The starting design is a 64-residue minibinder with two helices, set against a bacterial tripartite tricarboxylate transporter substrate-binding protein.

Target: MKKLCTAVLFSAIIAFLPLSGQAEGWQPKDPIKLQIGFGAGGSTDIMGRLVAAKIEENTGWNIVVENKPGGGGIAMLSSLVRQKPDGLTLGLGVSTPVYLNLANRGDKLPFNIDSFDYLATILRGEIAMVAKADAPFNTLEELLAYAKEKKGGIAIAFDAKPQQMVLAPVARKADVKFKYVKHKSGAEQIQSILGGHVDVGCLAGGHVKYIESGDLKMIASMSRDRQACAPEAKTLIENGFNLYLEPYFYIAAPKGLPVEVKTALATAFDEAINSESVKKALMDSMHATARNLGPQGTHETLTQGAKDIKILVDEAKSLE

Starting binder: QDAEKYKDDIEDKLFVLLVELEDIYEDLKNEAEAKGDEEALKILKWIYKTIEKAIEKAIEEAKK

The binder's first helix makes most of the contacts. Phe15, Val16, Leu18 and Val19 rest on a target surface that includes Gly70, Gly71, Ala75, Arg105 and Leu109. Around them, acidic side chains from both helices pair with the target's Arg82, Arg105, Lys108 and Lys182. Throughout, residues numbered above 64 belong to the target.

The structures and effects on binding described here are a prediction model's estimates, and none has been measured. Each variant is compared with the parent sequence, the best design up to that point.

## Variant 1: V19I

Binder Val19 lies against target Gly71. With isoleucine in its place, predicted binding is essentially unchanged, and the parent sequence stays. The extra methyl group reaches Ile74 and Asn101, but binder Tyr48 loses its hydrogen bond to Arg105, so gain and loss may cancel.

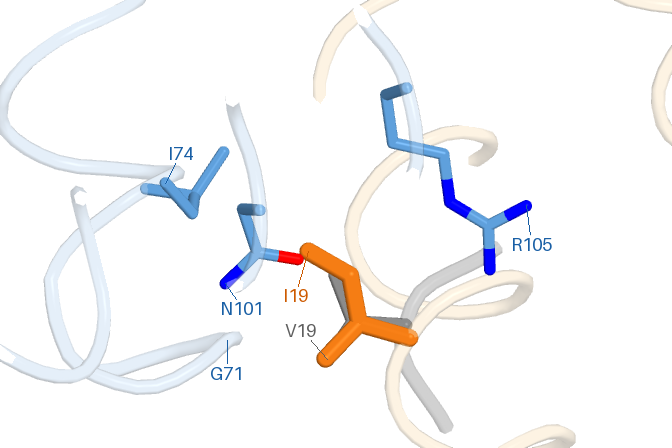
V19I beside Gly71, Ile74, Asn101 and Arg105, with the old side chain gray, the new one orange and target residues blue. These views use one predicted model apiece and draw its polar contacts as dashes; a bond that most other predictions lack is treated as absent in the text.

## Variant 2: E26N

Binder Glu26 only grazes target Lys161. Changing it to asparagine leaves predicted affinity about level, and the change is dropped. The model cannot place Asn26 reliably, so its contacts offer no explanation.

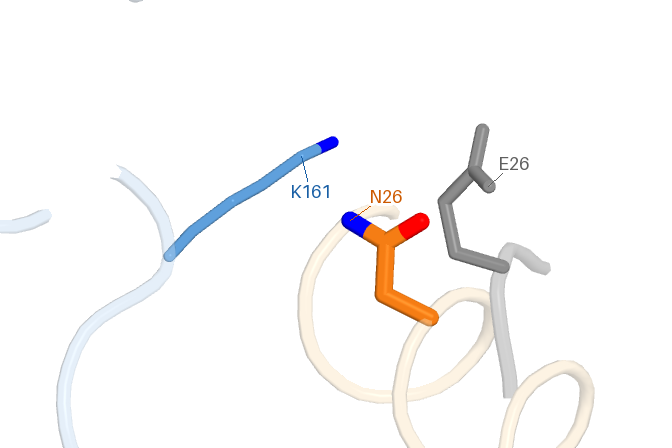
E26N near target Lys161.

## Variant 3: D12E and E52L

Binder Asp12 touches target Ser78 and forms a salt bridge with Arg82, while Glu52 pairs with Arg105. The variant is predicted to bind about as well as the parent sequence and is set aside. The longer Glu12 holds Arg82 and reaches Lys68 and Ser79. Leu52 finds no lasting partner, and the Lys29–Glu320 and Tyr48–Arg105 links disappear, perhaps offsetting that gain.

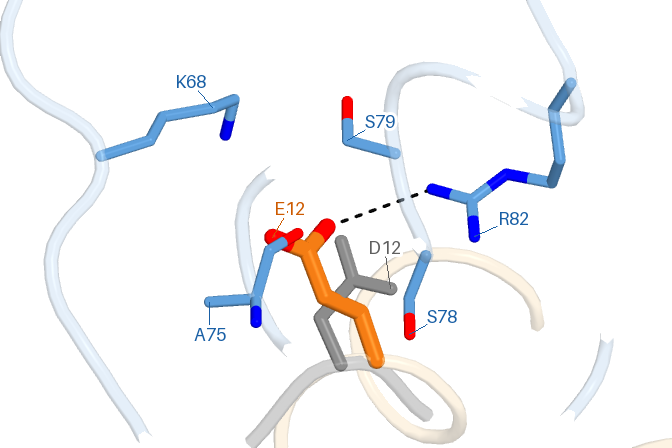
D12E among target Lys68, Ser78, Ser79 and Arg82.

## Variant 4: D8I and V19I

Binder Asp8 makes a salt bridge with target Arg82, and Val19 covers Gly71. Isoleucine at both positions makes little difference to predicted binding, and neither is kept. Both new side chains are placed with too much uncertainty to interpret.

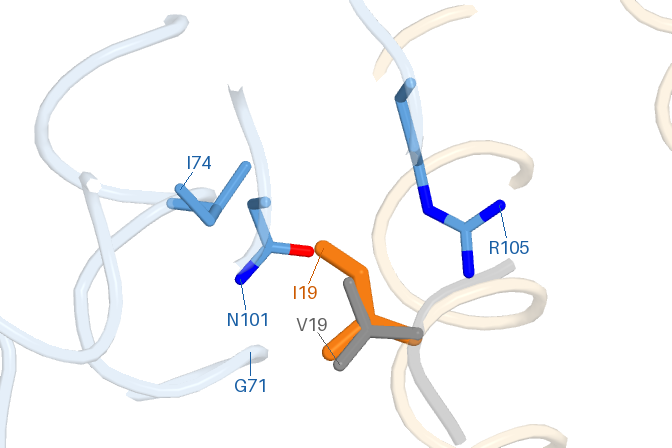
V19I with target Gly71, Ile74, Asn101 and Arg105.

## Variant 5: E11W and E22Y

Binder Glu11 pairs with target Arg82, and Glu22 bonds to Asn104 and Arg105. Predicted affinity holds steady, so the parent sequence remains. Trp11 merely brushes Arg82 and Pro110, whereas Tyr22 lies against Asn104 and Arg105. This packing, with a new Glu52–Lys108 salt bridge, may compensate for the lost ion pairs.

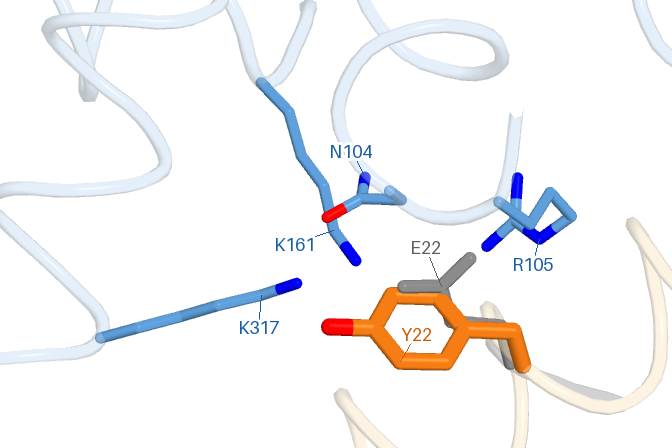
E22Y beside target Asn104, Arg105 and Lys161.

## Variant 6: F15M and N30T

Binder Phe15 rests on target Lys108, Leu109 and Pro110, while Asn30 has no consistent contact. Predicted binding is stronger, and both changes enter the parent sequence. Met15 retains Lys108 and Leu109. Thr30 meets Phe158 and Tyr180 and hydrogen-bonds to Gln164. Threonine's methyl and hydroxyl groups suit such a mixed aromatic and polar patch, a plausible source of the gain, though the two changes are not tested separately.

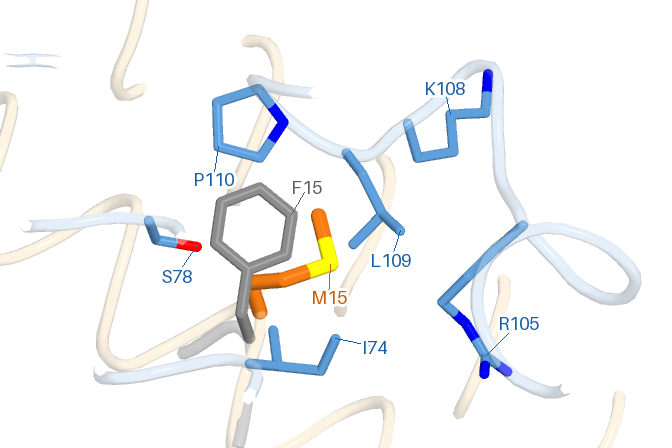
F15M near target Ile74, Lys108, Leu109 and Pro110.

## Variant 7: D8E, E26W and E52Y

In the new parent sequence, Asp8 touches target Arg82, Glu26 forms a salt bridge with Lys161, and Glu52 skims Arg105. Predicted affinity hardly moves, and the changes are discarded. Glu8 and Trp26 lean on the same partners, Tyr52 hydrogen-bonds to Arg105, and binder Glu22 takes over the pairing with Lys161. The interactions seem simply to be redistributed.

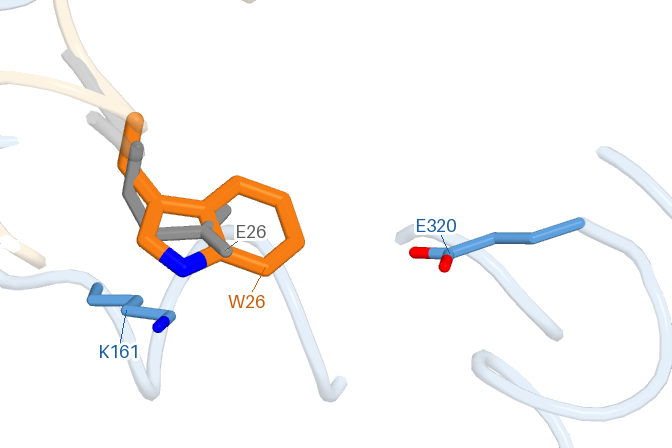
E26W with target Lys161 and Glu320.

## Variant 8: V19H and D27E

Binder Val19 sits against target Gly71 and Asn101, and Asp27 pairs with Lys182. Predicted affinity falls sharply, and the parent sequence stands. Neither new residue has a dependable modelled position. A polar imidazole may fit poorly where valine lay close to the target backbone, but the lengthened acid at 27 could also be responsible.

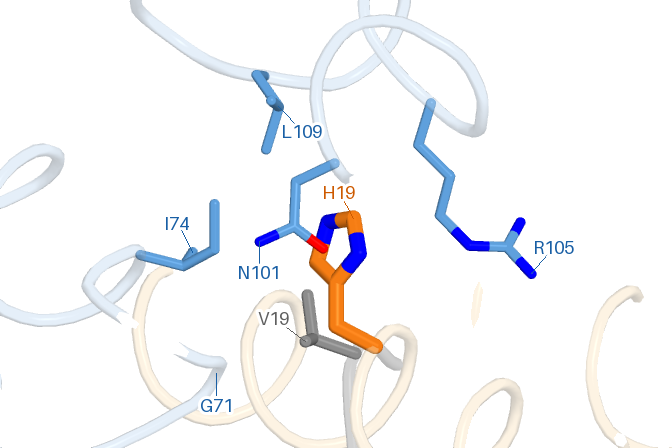
V19H among target Gly71, Ile74, Asn101 and Arg105.

## Variant 9: D12E and K29N

Binder Asp12 and Lys29 form salt bridges with target Arg82 and Glu320, respectively. Predicted binding is much the same, and neither change is retained. Glu12 switches to Lys68 and touches Ala75 and Ser78, while Asn29 loses contact. As in variant 3, the Glu320 pairing appears dispensable, at least alongside Glu12.

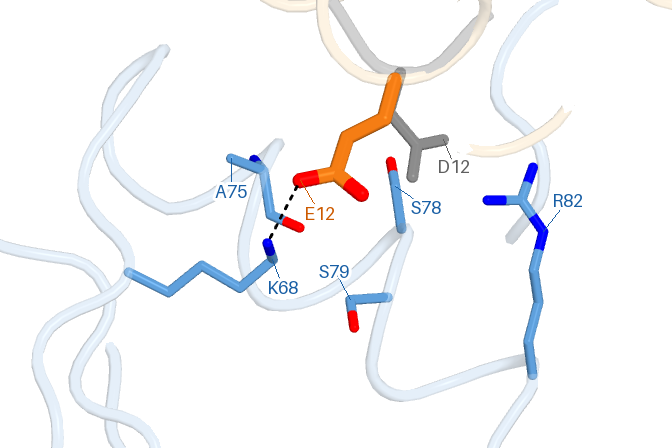
D12E near target Lys68, Ala75, Ser78 and Arg82.

## Variant 10: V19I, A34Y and K63R

Binder Val19 contacts target Gly71 and Asn101, Ala34 is just within reach of Lys179 and Tyr180, and Lys63 has no regular partner. Predicted affinity rises, and all three changes are carried forward. Ile19 adds contact with Ile74 and Arg105. Tyr34 lies on Lys179 and Val181, with a backbone hydrogen bond to Lys179, and Arg63 bonds to the backbone of Lys108. Since V19I alone was neutral earlier, the gain may come from these outlying contacts or from the combination.

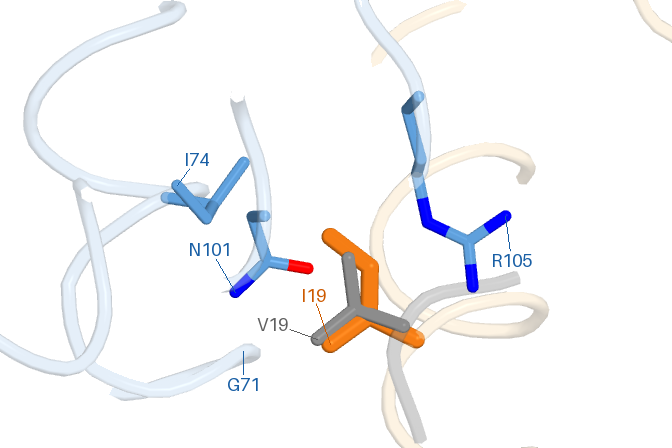
V19I against target Gly71, Ile74, Asn101 and Arg105.

## Variant 11: M15K

Binder Met15 now rests on target Leu109. Lysine here brings no clear shift in predicted binding, and methionine stays. Lys15 runs along Lys108 and hydrogen-bonds to its backbone, while binder Arg63 loses its own bond there. Binder Glu20 also gains a bond to the Gly71 backbone, so the exchanges may balance.

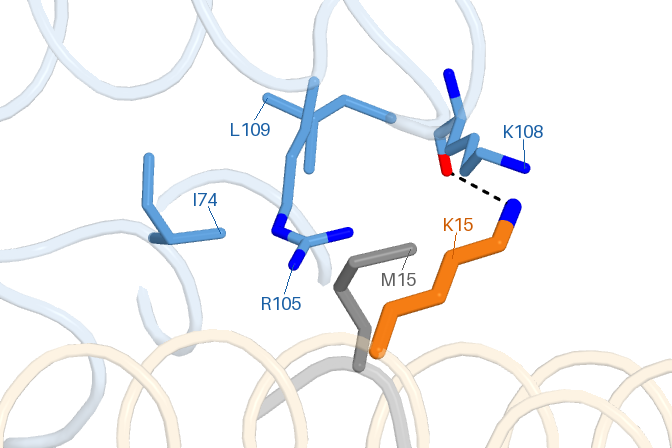
M15K beside target Arg105, Lys108 and Leu109.

## Variant 12: I19F and E20S

Binder Ile19 contacts target Gly71, Ile74, Asn101 and Arg105, while Glu20 lightly touches Gly70 and Gly71. Predicted affinity is comparable, and the parent sequence is kept. Phe19 preserves those contacts and adds Gly70, while Ser20 makes none that persist. Binder Met15 and Val16 lose packing as Asp12, Tyr48 and Glu56 gain contacts, suggesting that the ring fits by shifting its neighbors.

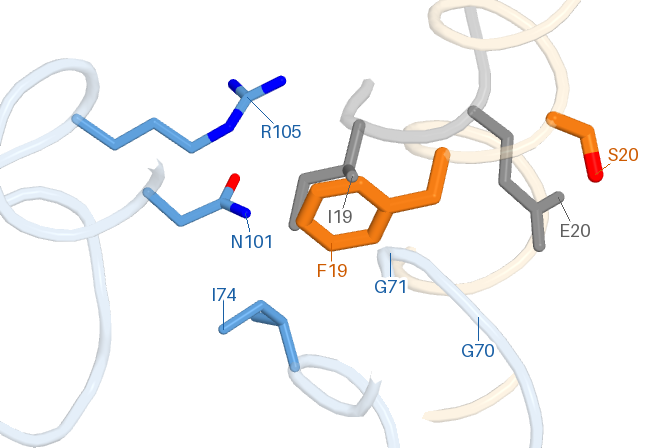
I19F and E20S near target Gly70, Gly71, Ile74, Asn101 and Arg105.

## Variant 13: D8E, L18M and E22R

Binder Asp8 pairs with target Arg82, Leu18 leans on Arg105, and Glu22 forms a salt bridge with that same arginine. Predicted binding is neither clearly stronger nor weaker, so nothing carries forward. Glu8 and Met18 keep the packing, and Arg22 lies against Asn104. The salt bridges at 8, 22 and 56 are lost, perhaps balanced by binder Met15 settling onto Ile74 and Pro110.

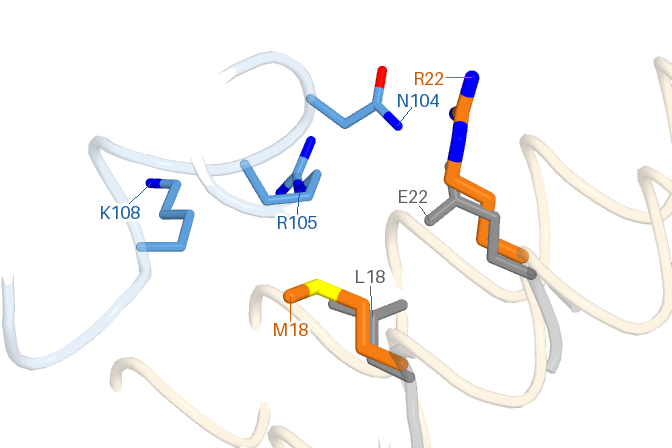
E22R and L18M with target Asn104, Arg105 and Lys108.

## Variant 14: E11A

Binder Glu11 no longer has a stable target contact in the parent sequence. With alanine, predicted binding is much stronger, and the change is adopted. Ala11 has no steady contact either, although Asp12 gains packing on Ser78 and Glu20 bonds to the Gly71 backbone. These small additions do not explain so large an effect. Alanine may stabilize the helix or ease charge crowding near Asp8 and Asp12.

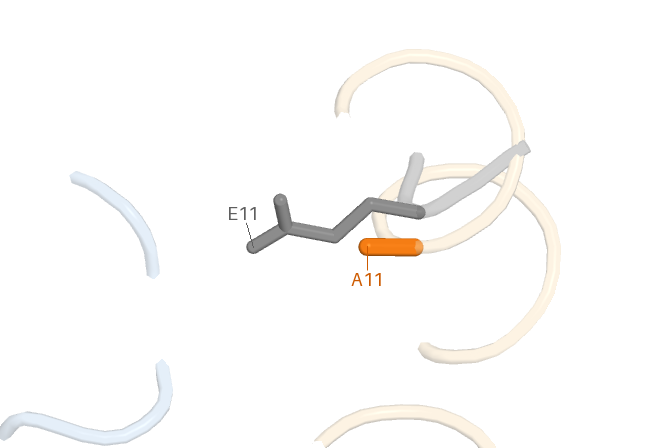
E11A, with no target residue close enough to be drawn.

## Variant 15: I19L, E26H and E56R

Binder Ile19 sits on target Gly71, Ile74 and Asn101. Glu26 pairs with Lys161, and Glu56 with Arg105 and Lys108. Predicted binding is far weaker, and the variant is rejected. None of the new residues can be positioned with confidence. Arg56 would put positive charge beside two basic target residues, making repulsion a likely cause, but leucine's different branching or the histidine could contribute.

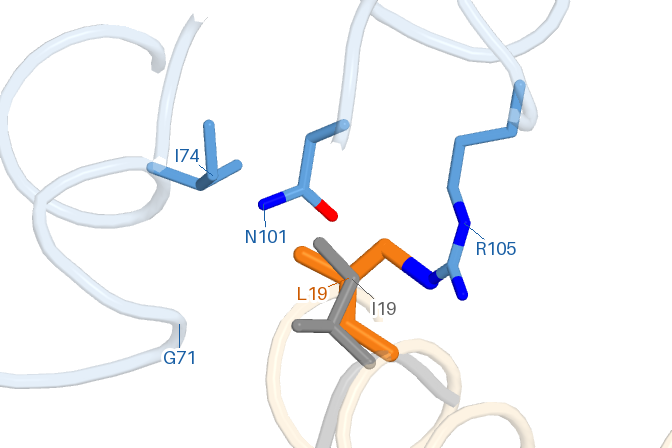
I19L among target Gly71, Ile74, Asn101 and Arg105.

## Variant 16: D37N

Binder Asp37 lies in the loop between the helices, without a lasting target contact. Asparagine leaves predicted affinity about where it was and is not kept. It too stays clear of the target, which probably explains the indifference.

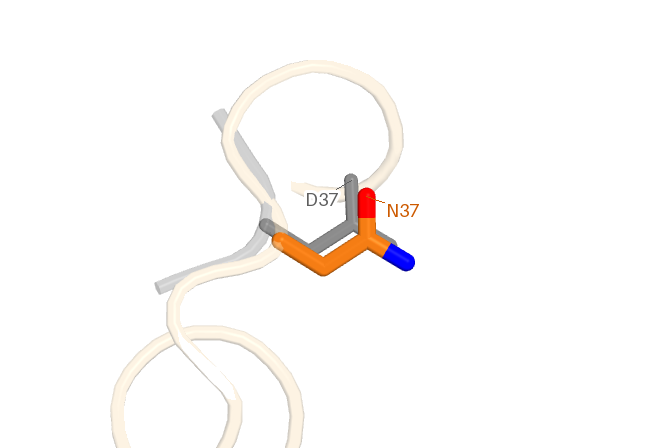
D37N, with no target residue near enough to show.

## What the target favors

The best design is variant 14, which carries E11A, F15M, V19I, N30T, A34Y and K63R. Its interface is modelled with confidence, and its predicted binding is far stronger than that of the starting design.

Final binder: QDAEKYKDDIADKLMVLLIELEDIYEDLKTEAEYKGDEEALKILKWIYKTIEKAIEKAIEEARK

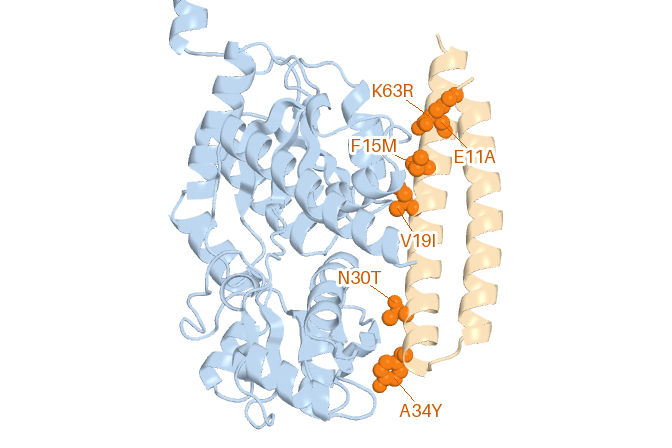
The final complex, with the target pale blue, the binder pale orange and side chains that differ from the start as orange spheres.

The predictions favor a nonpolar center at binder positions 15, 16, 18 and 19, covering the target surface from Gly70 and Ile74 to Arg105 and Leu109. Position 19 accommodates valine, isoleucine or phenylalanine, and position 15 tolerates lysine as well as methionine. Alanine is favored at 11, just outside the contact surface.

The favored interface also extends outward, with Thr30 on target Phe158 and Tyr180, Tyr34 on Lys179 and Val181, and Arg63 at the Lys108 backbone, although each arrived with other changes.

Acidic binder residues complement the target's basic rim: 8 and 12 at Arg82, 22, 52 and 56 around Arg105 and Lys108, 26 at Lys161, and 27 at Lys182. Several can be replaced with little predicted cost. The combinations to avoid are His19 with Glu27, and Leu19 with His26 and Arg56. Each alters both the nonpolar center and a charged contact, and each sharply lowers predicted affinity.